# A minibinder against a gamma-butyrobetaine hydroxylase-like domain

We begin with a 69-residue minibinder that lays its first strand alongside a strand of its target, a gamma-butyrobetaine hydroxylase-like N-terminal domain-containing protein from Chloroflexota. Every structure and binding effect here is computed, and none is measured.

The target: MKGLPLSSLQNEPKPVDISANREQARMRIQWNNGMVSEFPFDLLRNSCPCAVCRGGHQNMKSEPDDSMFIIPLMDAKTTQLRGINQVGGYAISLEWGDGHSHGIYTWDYLYALHLRAEEKNKTE

The starting binder: QSMAELLAPFKNFRFRFDGDVLRFEGTAKGRTYRFVFDENDPEARGDFEDDEDRDLMRRMFEAFKAQAQ

Here is the predicted structure of the unmutated complex.
Amino acid sequence: MKGLPLSSLQNEPKPVDISANREQARMRIQWNNGMVSEFPFDLLRNSCPCAVCRGGHQNMKSEPDDSMFIIPLMDAKTTQLRGINQVGGYAISLEWGDGHSHGIYTWDYLYALHLRAEEKNKTE
Amino acid sequence: QSMAELLAPFKNFRFRFDGDVLRFEGTAKGRTYRFVFDENDPEARGDFEDDEDRDLMRRMFEAFKAQAQ
């Protein structure tokens, strides 16, 4: 099914497959439009949309921004993925080795993160 | 019990969404575990080598049911 351009323009991709590899420290998502995302754990942690990570409730993010791709040095436990929890059928929350679990990563947010990562690979 | 605690034994794991069915696959103890969860069929399925594996699968199924609400 190669009608991808029109389907991808509808803004509601959903995962069909989510996997994590703790040794390689990356998460992979296959989307229902055929796209595949691979996210390093340090990127996922640095892009956590929750109020605590963004410095306040009013700074919670519905879309990632370019600053999230400037990854600071973090303790090993901070970027160690401990688990993934389902949230309402539209999102996941990620639990980290430092105990942080407040981020709600919607499918829209993860897909937007994927698109920004793709743009940065083009040096845009 | 939290899903994070249930996933702790697995070096890698995968959730596949297939209509009304959720498929789990994970690698632990040098082998691959596969579970199939169907909300229209309350029986969980999987390969078990001992009682601890069966209990893990059962707990994982309950955690998915609780989180799907």

Binder residues Lys11, Phe13, Phe15 and Phe17 pair, backbone to backbone, with target Arg22, Ala20, Ile18 and Val16. Lys11 also forms a salt bridge with target Glu23, as binder Arg14 and Arg16 do with target Asp17. From the binder's helices, Ala4 rests on target Glu95, and Gln67 hydrogen-bonds to target Asn85 and Gln86.

Each step mutates the best binder so far, which we call the parent sequence.

## The paired strand and the helices beside it

We first try Phe13→Ser/Phe15→Leu, and with this pair installed, the binder is predicted to be far inferior. The variant has no reliable placement on the target. Phe13 normally lies against target Ala20 and Ile84, a hydrophobic patch that a small, polar serine probably cannot cover, though this step cannot separate the two mutations.

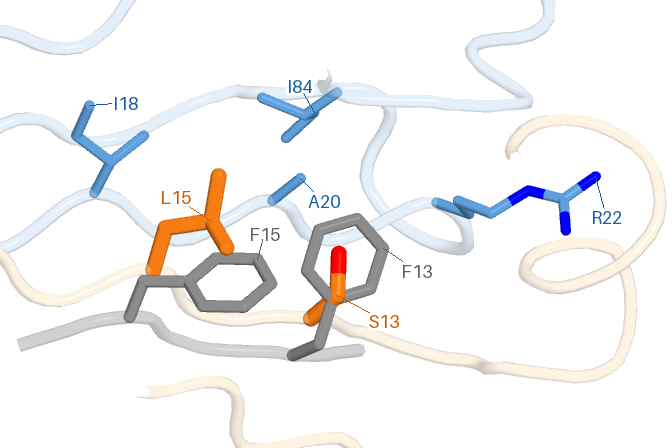
Phe13→Ser/Phe15→Leu beside target Ile18, Ala20 and Ile84, with old side chains gray, new ones orange and target residues blue. Each close-up shows one of several predicted models, with close polar atoms joined by dashes; the text counts only contacts that most of the models share.

In silico, Arg14→Lys/Gln67→Glu should raise affinity. Lys14 still rests on target Asp17 and Ser19, without arginine's salt bridge. Position 67 exchanges its hydrogen bonds to target Asn85 and Gln86 for contact with target Val87, while binder Ala4 picks up target Arg82. These exchanges offer no obvious reason for the gain. Both mutations enter the parent sequence.

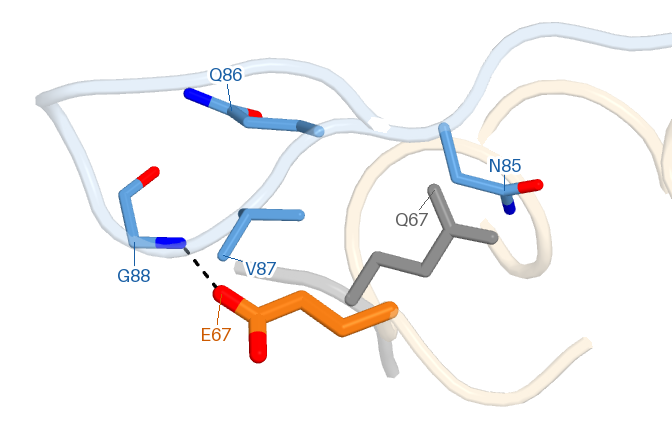
Gln67→Glu beside target Asn85, Gln86 and Val87.

For Phe13→Asn/Arg16→Glu, the prediction is a large setback. No convincing complex emerges. Asparagine puts a polar group where the ring covers target Ala20 and Ile84, and glutamate brings a negative charge toward target Asp17, so either could be responsible.

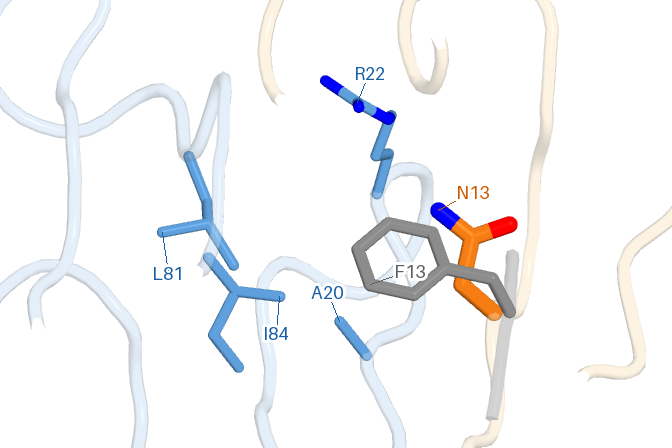
Phe13→Asn laid onto the parent's pose, near target Ala20, Leu81 and Ile84.

With Ala8→Gly/Lys14→Tyr in place, we expect a much poorer binder. Its position on the target becomes uncertain. Ala8 only grazes target Arg22, but glycine may loosen the helix, and a bulky tyrosine may not fit lysine's place over target Asp17 and Ser19.

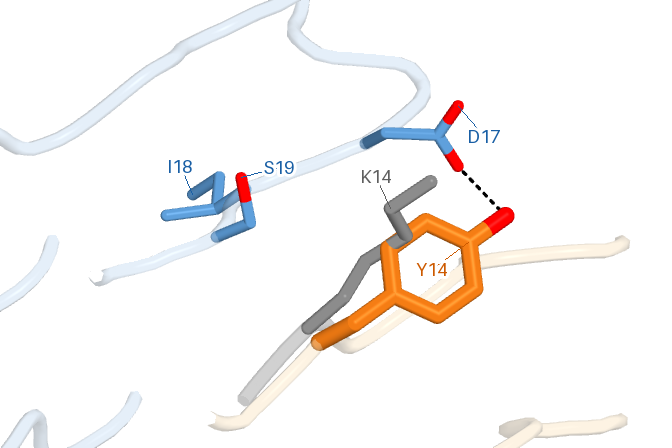
Lys14→Tyr beside target Asp17, Ile18 and Ser19.

By computation, Ala4→Leu/Leu7→Ile should lower affinity sharply. We get no trustworthy arrangement to inspect. In the parent sequence, Ala4 sits against target Arg82, and the Leu7 backbone hydrogen-bonds to target Arg22. Leucine may be too large for position 4, and isoleucine, branched near the backbone, may suit the helix less well.

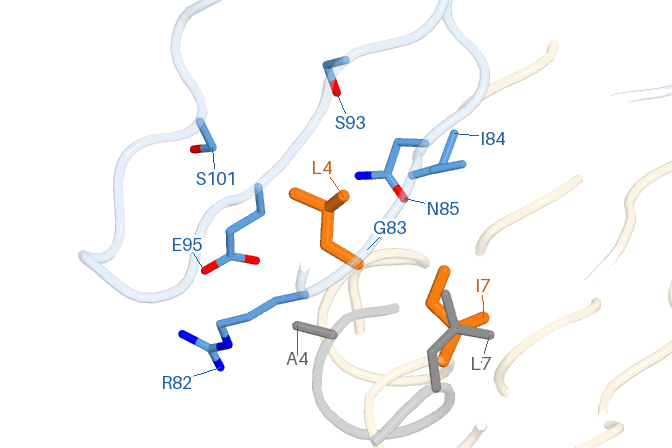
Ala4→Leu/Leu7→Ile near target Arg82, Gly83, Ile84 and Glu95.

## Along the target strand, from Asp17 to Arg22

Arg16→Leu comes out as a predicted setback. Leucine still touches target Asp17, but binder Phe17 loses its contact with target Pro15. Plausibly, a purely hydrocarbon side chain is a poorer neighbor for a carboxylate than arginine is.

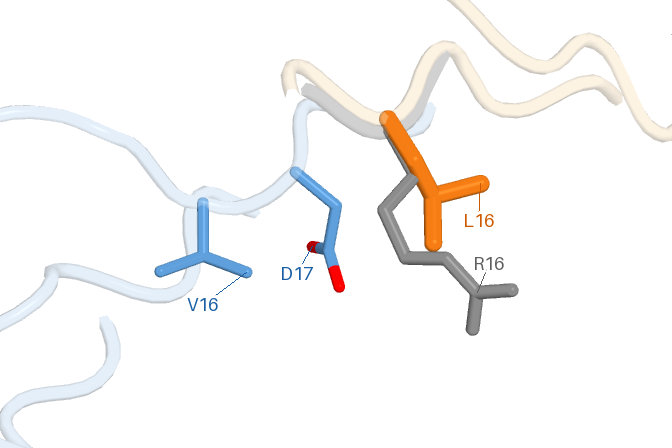
Arg16→Leu beside target Val16 and Asp17.

With Lys14→Arg/Glu62→Ala installed, the modelled binder is about equivalent. Arg14 restores the salt bridge to target Asp17, and binder Met3 gains contact with target Ile84. Position 62 has no lasting contact in either form. So an added salt bridge need not bring a better design, and the parent sequence stands.

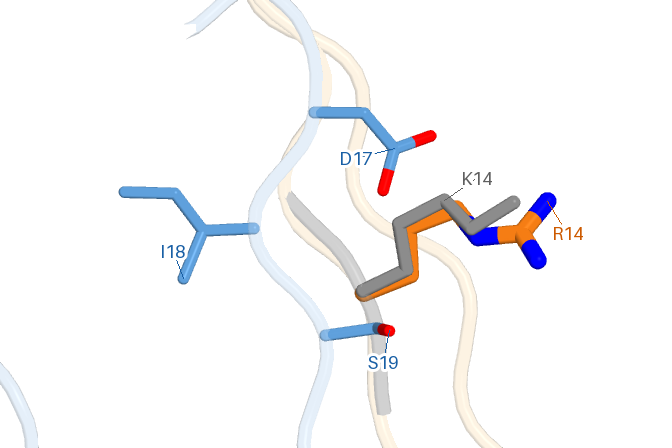
Lys14→Arg beside target Asp17 and Ser19.

In silico, Lys11→Ile/Phe15→Gly should greatly weaken binding. The variant finds no dependable seat. Both original residues pair with the target strand, and Phe15 also leans on target Ile84. Glycine removes that side chain and favors strands poorly, while isoleucine removes a positive charge near target Glu23. Both changes may matter.

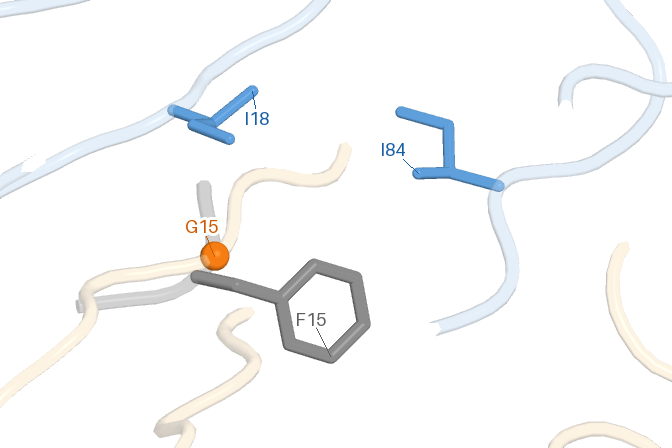
Phe15→Gly near target Ile18 and Ile84.

The computed verdict on Leu7→Ala/Asn12→Tyr is a setback. Tyr12 keeps asparagine's contact with target Asn21 and adds target Ser19. Ala7 hardly reaches target Arg22, whose hydrogen bond passes to the backbone of binder Ala8, and binder Ala63 loses a backbone hydrogen bond to target Asn85. Perhaps shrinking residue 7 shifts the helices, but the mutations are not tested apart.

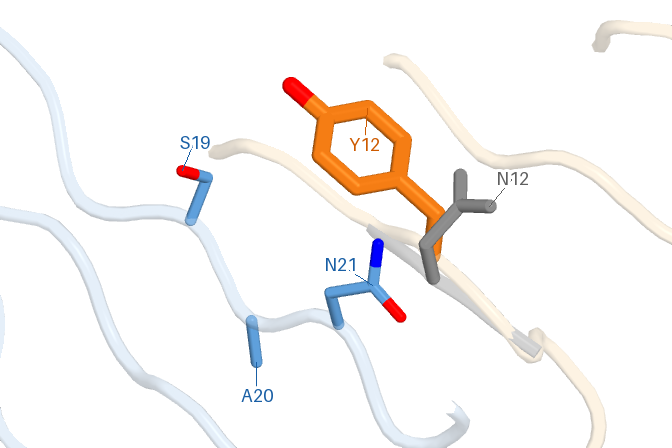
Asn12→Tyr beside target Ser19, Ala20 and Asn21.

Carrying Asn12→Trp/Lys65→Tyr, the binder is expected to do about as well as its parent. Trp12 spreads from target Asn21 onto Ser19, and Tyr65 settles against target Gln86, which lysine only brushes. The extra contact brings no evident benefit, and we keep neither mutation.

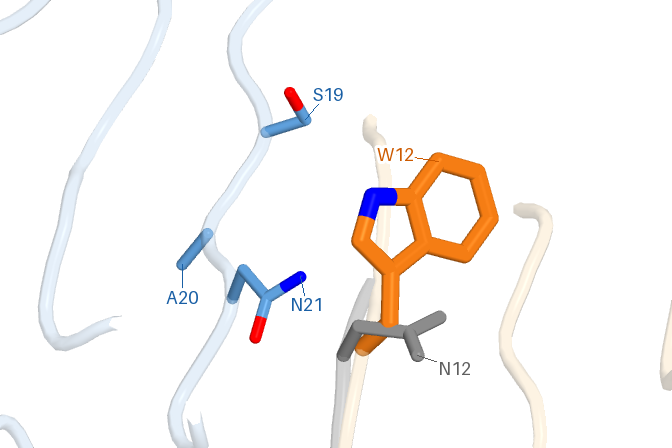
Asn12→Trp beside target Ser19, Ala20 and Asn21.

## The surface around target Ile84

Leu7→Gln should, in silico, raise affinity. The backbone hydrogen bond to target Arg22 survives, and glutamine now lies against target Gly83 and Ile84 and hydrogen-bonds to the latter's backbone. Nearby, binder Ser2 bonds to target Glu95, and the binder's Met3 backbone to target Asn85, although binder residues 63 and 64 lose contacts.

This mutation comes alone, so it earns the credit. The likely reason is that an amide can satisfy a polar backbone group, which leucine cannot. Gln7 joins the parent sequence.

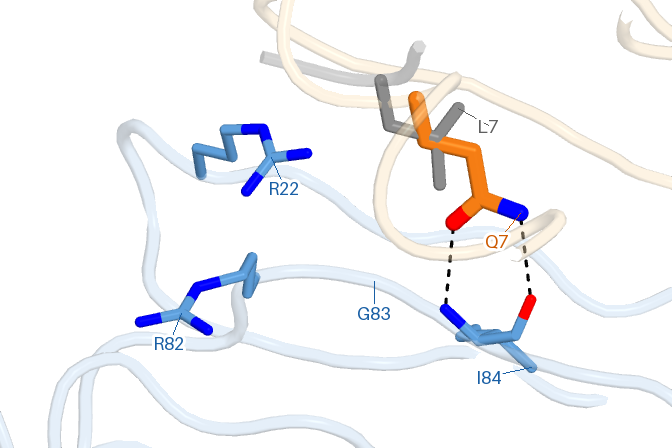
Leu7→Gln near target Arg22, Gly83 and Ile84.

For Lys11→Gln/Phe13→Thr, the forecast is a major setback. Both positions keep their backbone pairing, but Gln11 lacks the salt bridge to target Glu23, and Thr13 no longer covers target Ala20 and Ile84. Pairing the strands is apparently not enough without suitable side chains.

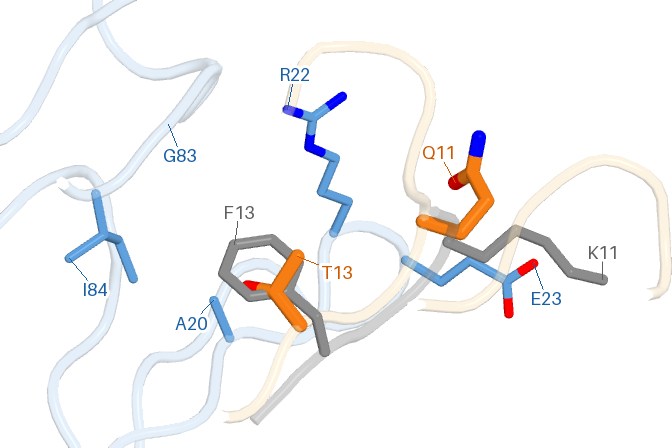
Lys11→Gln/Phe13→Thr near target Ala20, Arg22, Glu23 and Ile84.

With Glu5→Met/Arg16→Lys installed, the binder is predicted to be far weaker. Methionine removes a negative charge close to target Glu95 but makes little contact itself, and Lys16 touches target Asp17 as arginine does. Elsewhere, binder Ala4 leaves target Ile84, and binder Glu67 loses a hydrogen bond that this parent makes to the backbone of target Gln86. The contacts do not readily explain so large a drop.

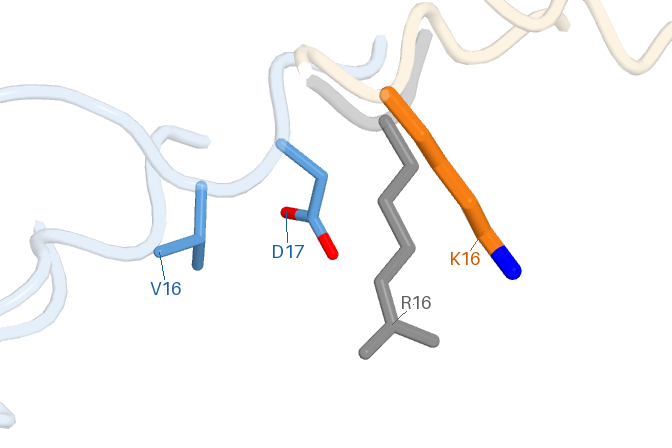
Arg16→Lys beside target Val16 and Asp17.

As modelled, Glu5→Tyr/Phe64→Tyr should cut affinity severely. Tyr5 lands on target Ile84 and Asn85, and Tyr64 makes fuller contact with target Gln86. Meanwhile binder Ser2, Met3 and Ala4 lose their respective contacts with target Glu95, Asn85 and Ile84. The new contacts may come at the cost of unseating the start of the first helix.

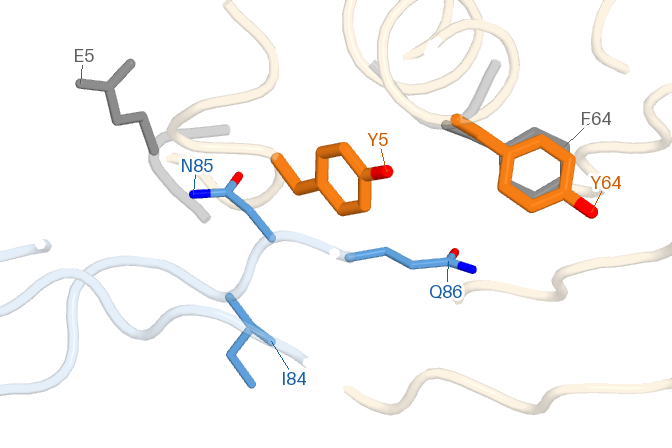
Glu5→Tyr/Phe64→Tyr near target Ile84, Asn85 and Gln86, with the old binder laid onto the new pose.

Ala8→Arg/Phe15→Leu amounts to a predicted improvement. Leu15 keeps the pairing with target Ile18 and nestles against target Ile84, while binder Phe17 gains target Gln86. Binder Gln7 gives up some packing but keeps its hydrogen bonds. Arg8, replacing an alanine that scarcely meets the target, sits near the like charge of target Arg82.

Leucine may fit this hydrophobic surface better, though we cannot assign it the credit. Its acceptance here also points toward Ser13 as the trouble in our first step. Both mutations pass into the parent sequence.

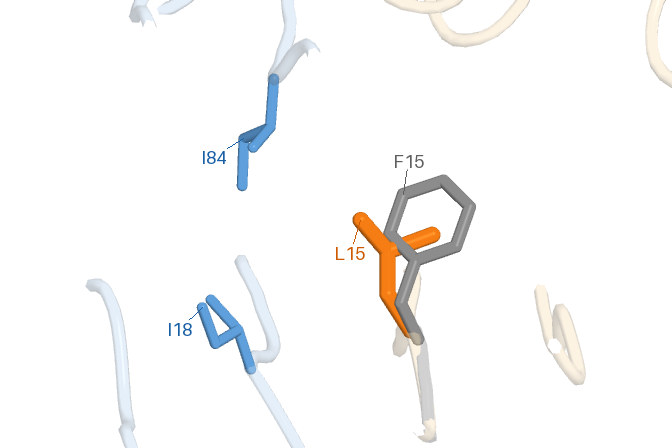
Phe15→Leu near target Ile18 and Ile84.

## The charges at target Glu23 and Arg82

With Lys11→Glu/Lys14→Arg in place, we expect a far inferior binder. Glu11 holds the backbone pairing with target Arg22 but loses lysine's packing and salt bridge with target Glu23. Arg14 regains its bridge to target Asp17, while binder Ser2 and Ala4 lose contacts. The charge reversal is the natural suspect.

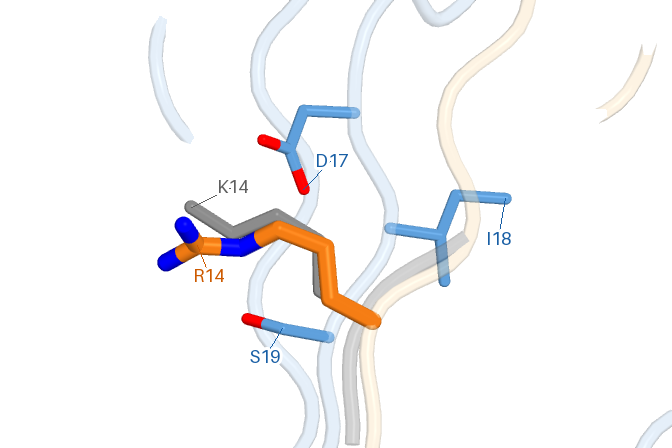
Lys14→Arg beside target Asp17, Ile18 and Ser19.

In silico, Lys11→Glu alone should lower affinity steeply. This time no credible bound arrangement appears. The single mutation is enough to do the damage, probably because attraction to target Glu23 turns into repulsion.

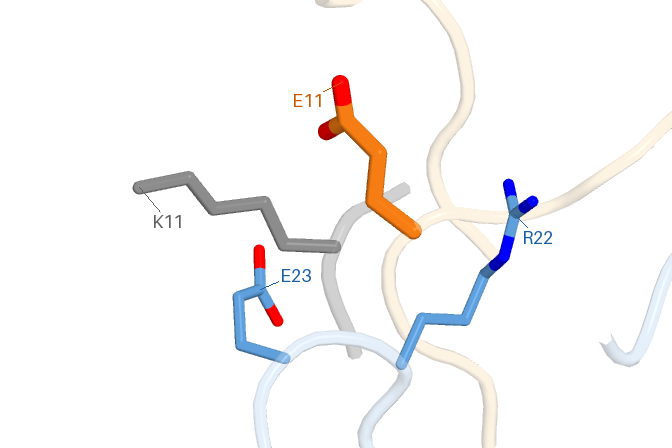
Lys11→Glu beside target Arg22 and Glu23.

For Arg8→Glu, the prediction is a neutral change. Glutamate replaces the like-charge encounter with target Arg82 by packing and a salt bridge, yet the design fares about the same. Charge seems to matter much less at binder position 8 than at 11, and Arg8 stays.

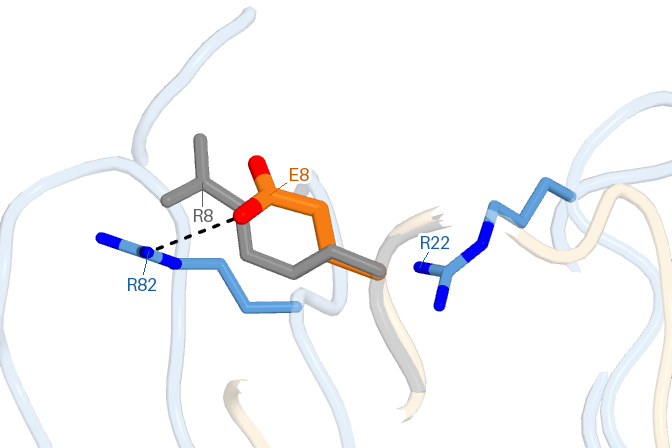
Arg8→Glu near target Arg22 and Arg82.

## The interface as a whole

The best design carries Leu7→Gln/Ala8→Arg/Arg14→Lys/Phe15→Leu/Gln67→Glu. It is predicted to be far better than the start, and its interface is modelled with confidence.

Its sequence: QSMAELQRPFKNFKLRFDGDVLRFEGTAKGRTYRFVFDENDPEARGDFEDDEDRDLMRRMFEAFKAEAQ

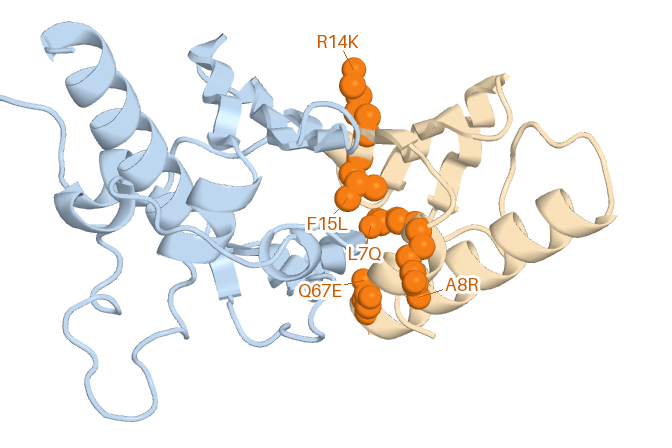
The final complex, with the target pale blue, the binder pale orange and side chains that differ from the start as orange spheres.

So what does this target want? The predictions favor a binder strand, residues 11 to 17, paired with target residues 22 to 16. Along it they favor a positive lysine at 11 facing target Glu23, a large hydrophobic phenylalanine at 13 over target Ala20 and Ile84, a hydrophobic residue such as leucine at 15, and arginine at 16 beside target Asp17. Either lysine or arginine appears to serve at 14. Binder Phe17 completes the pairing, though it is never varied.

In the binder's first helix, the predictions favor glutamine at 7, bonded to the backbone of target Ile84, and probably a small residue at 4. Position 8 accepts either charge.

They argue against a negative charge at 11 and leucine at 16. On the less certain evidence of paired mutations, they also discourage small polar residues at 13, glycine at 8 or 15, tyrosine at 14 and bulky hydrophobic residues at 5. An added contact or salt bridge is no guarantee of better predicted binding, and the favored designs keep the strand paired, target Ile84 covered and the first helix seated.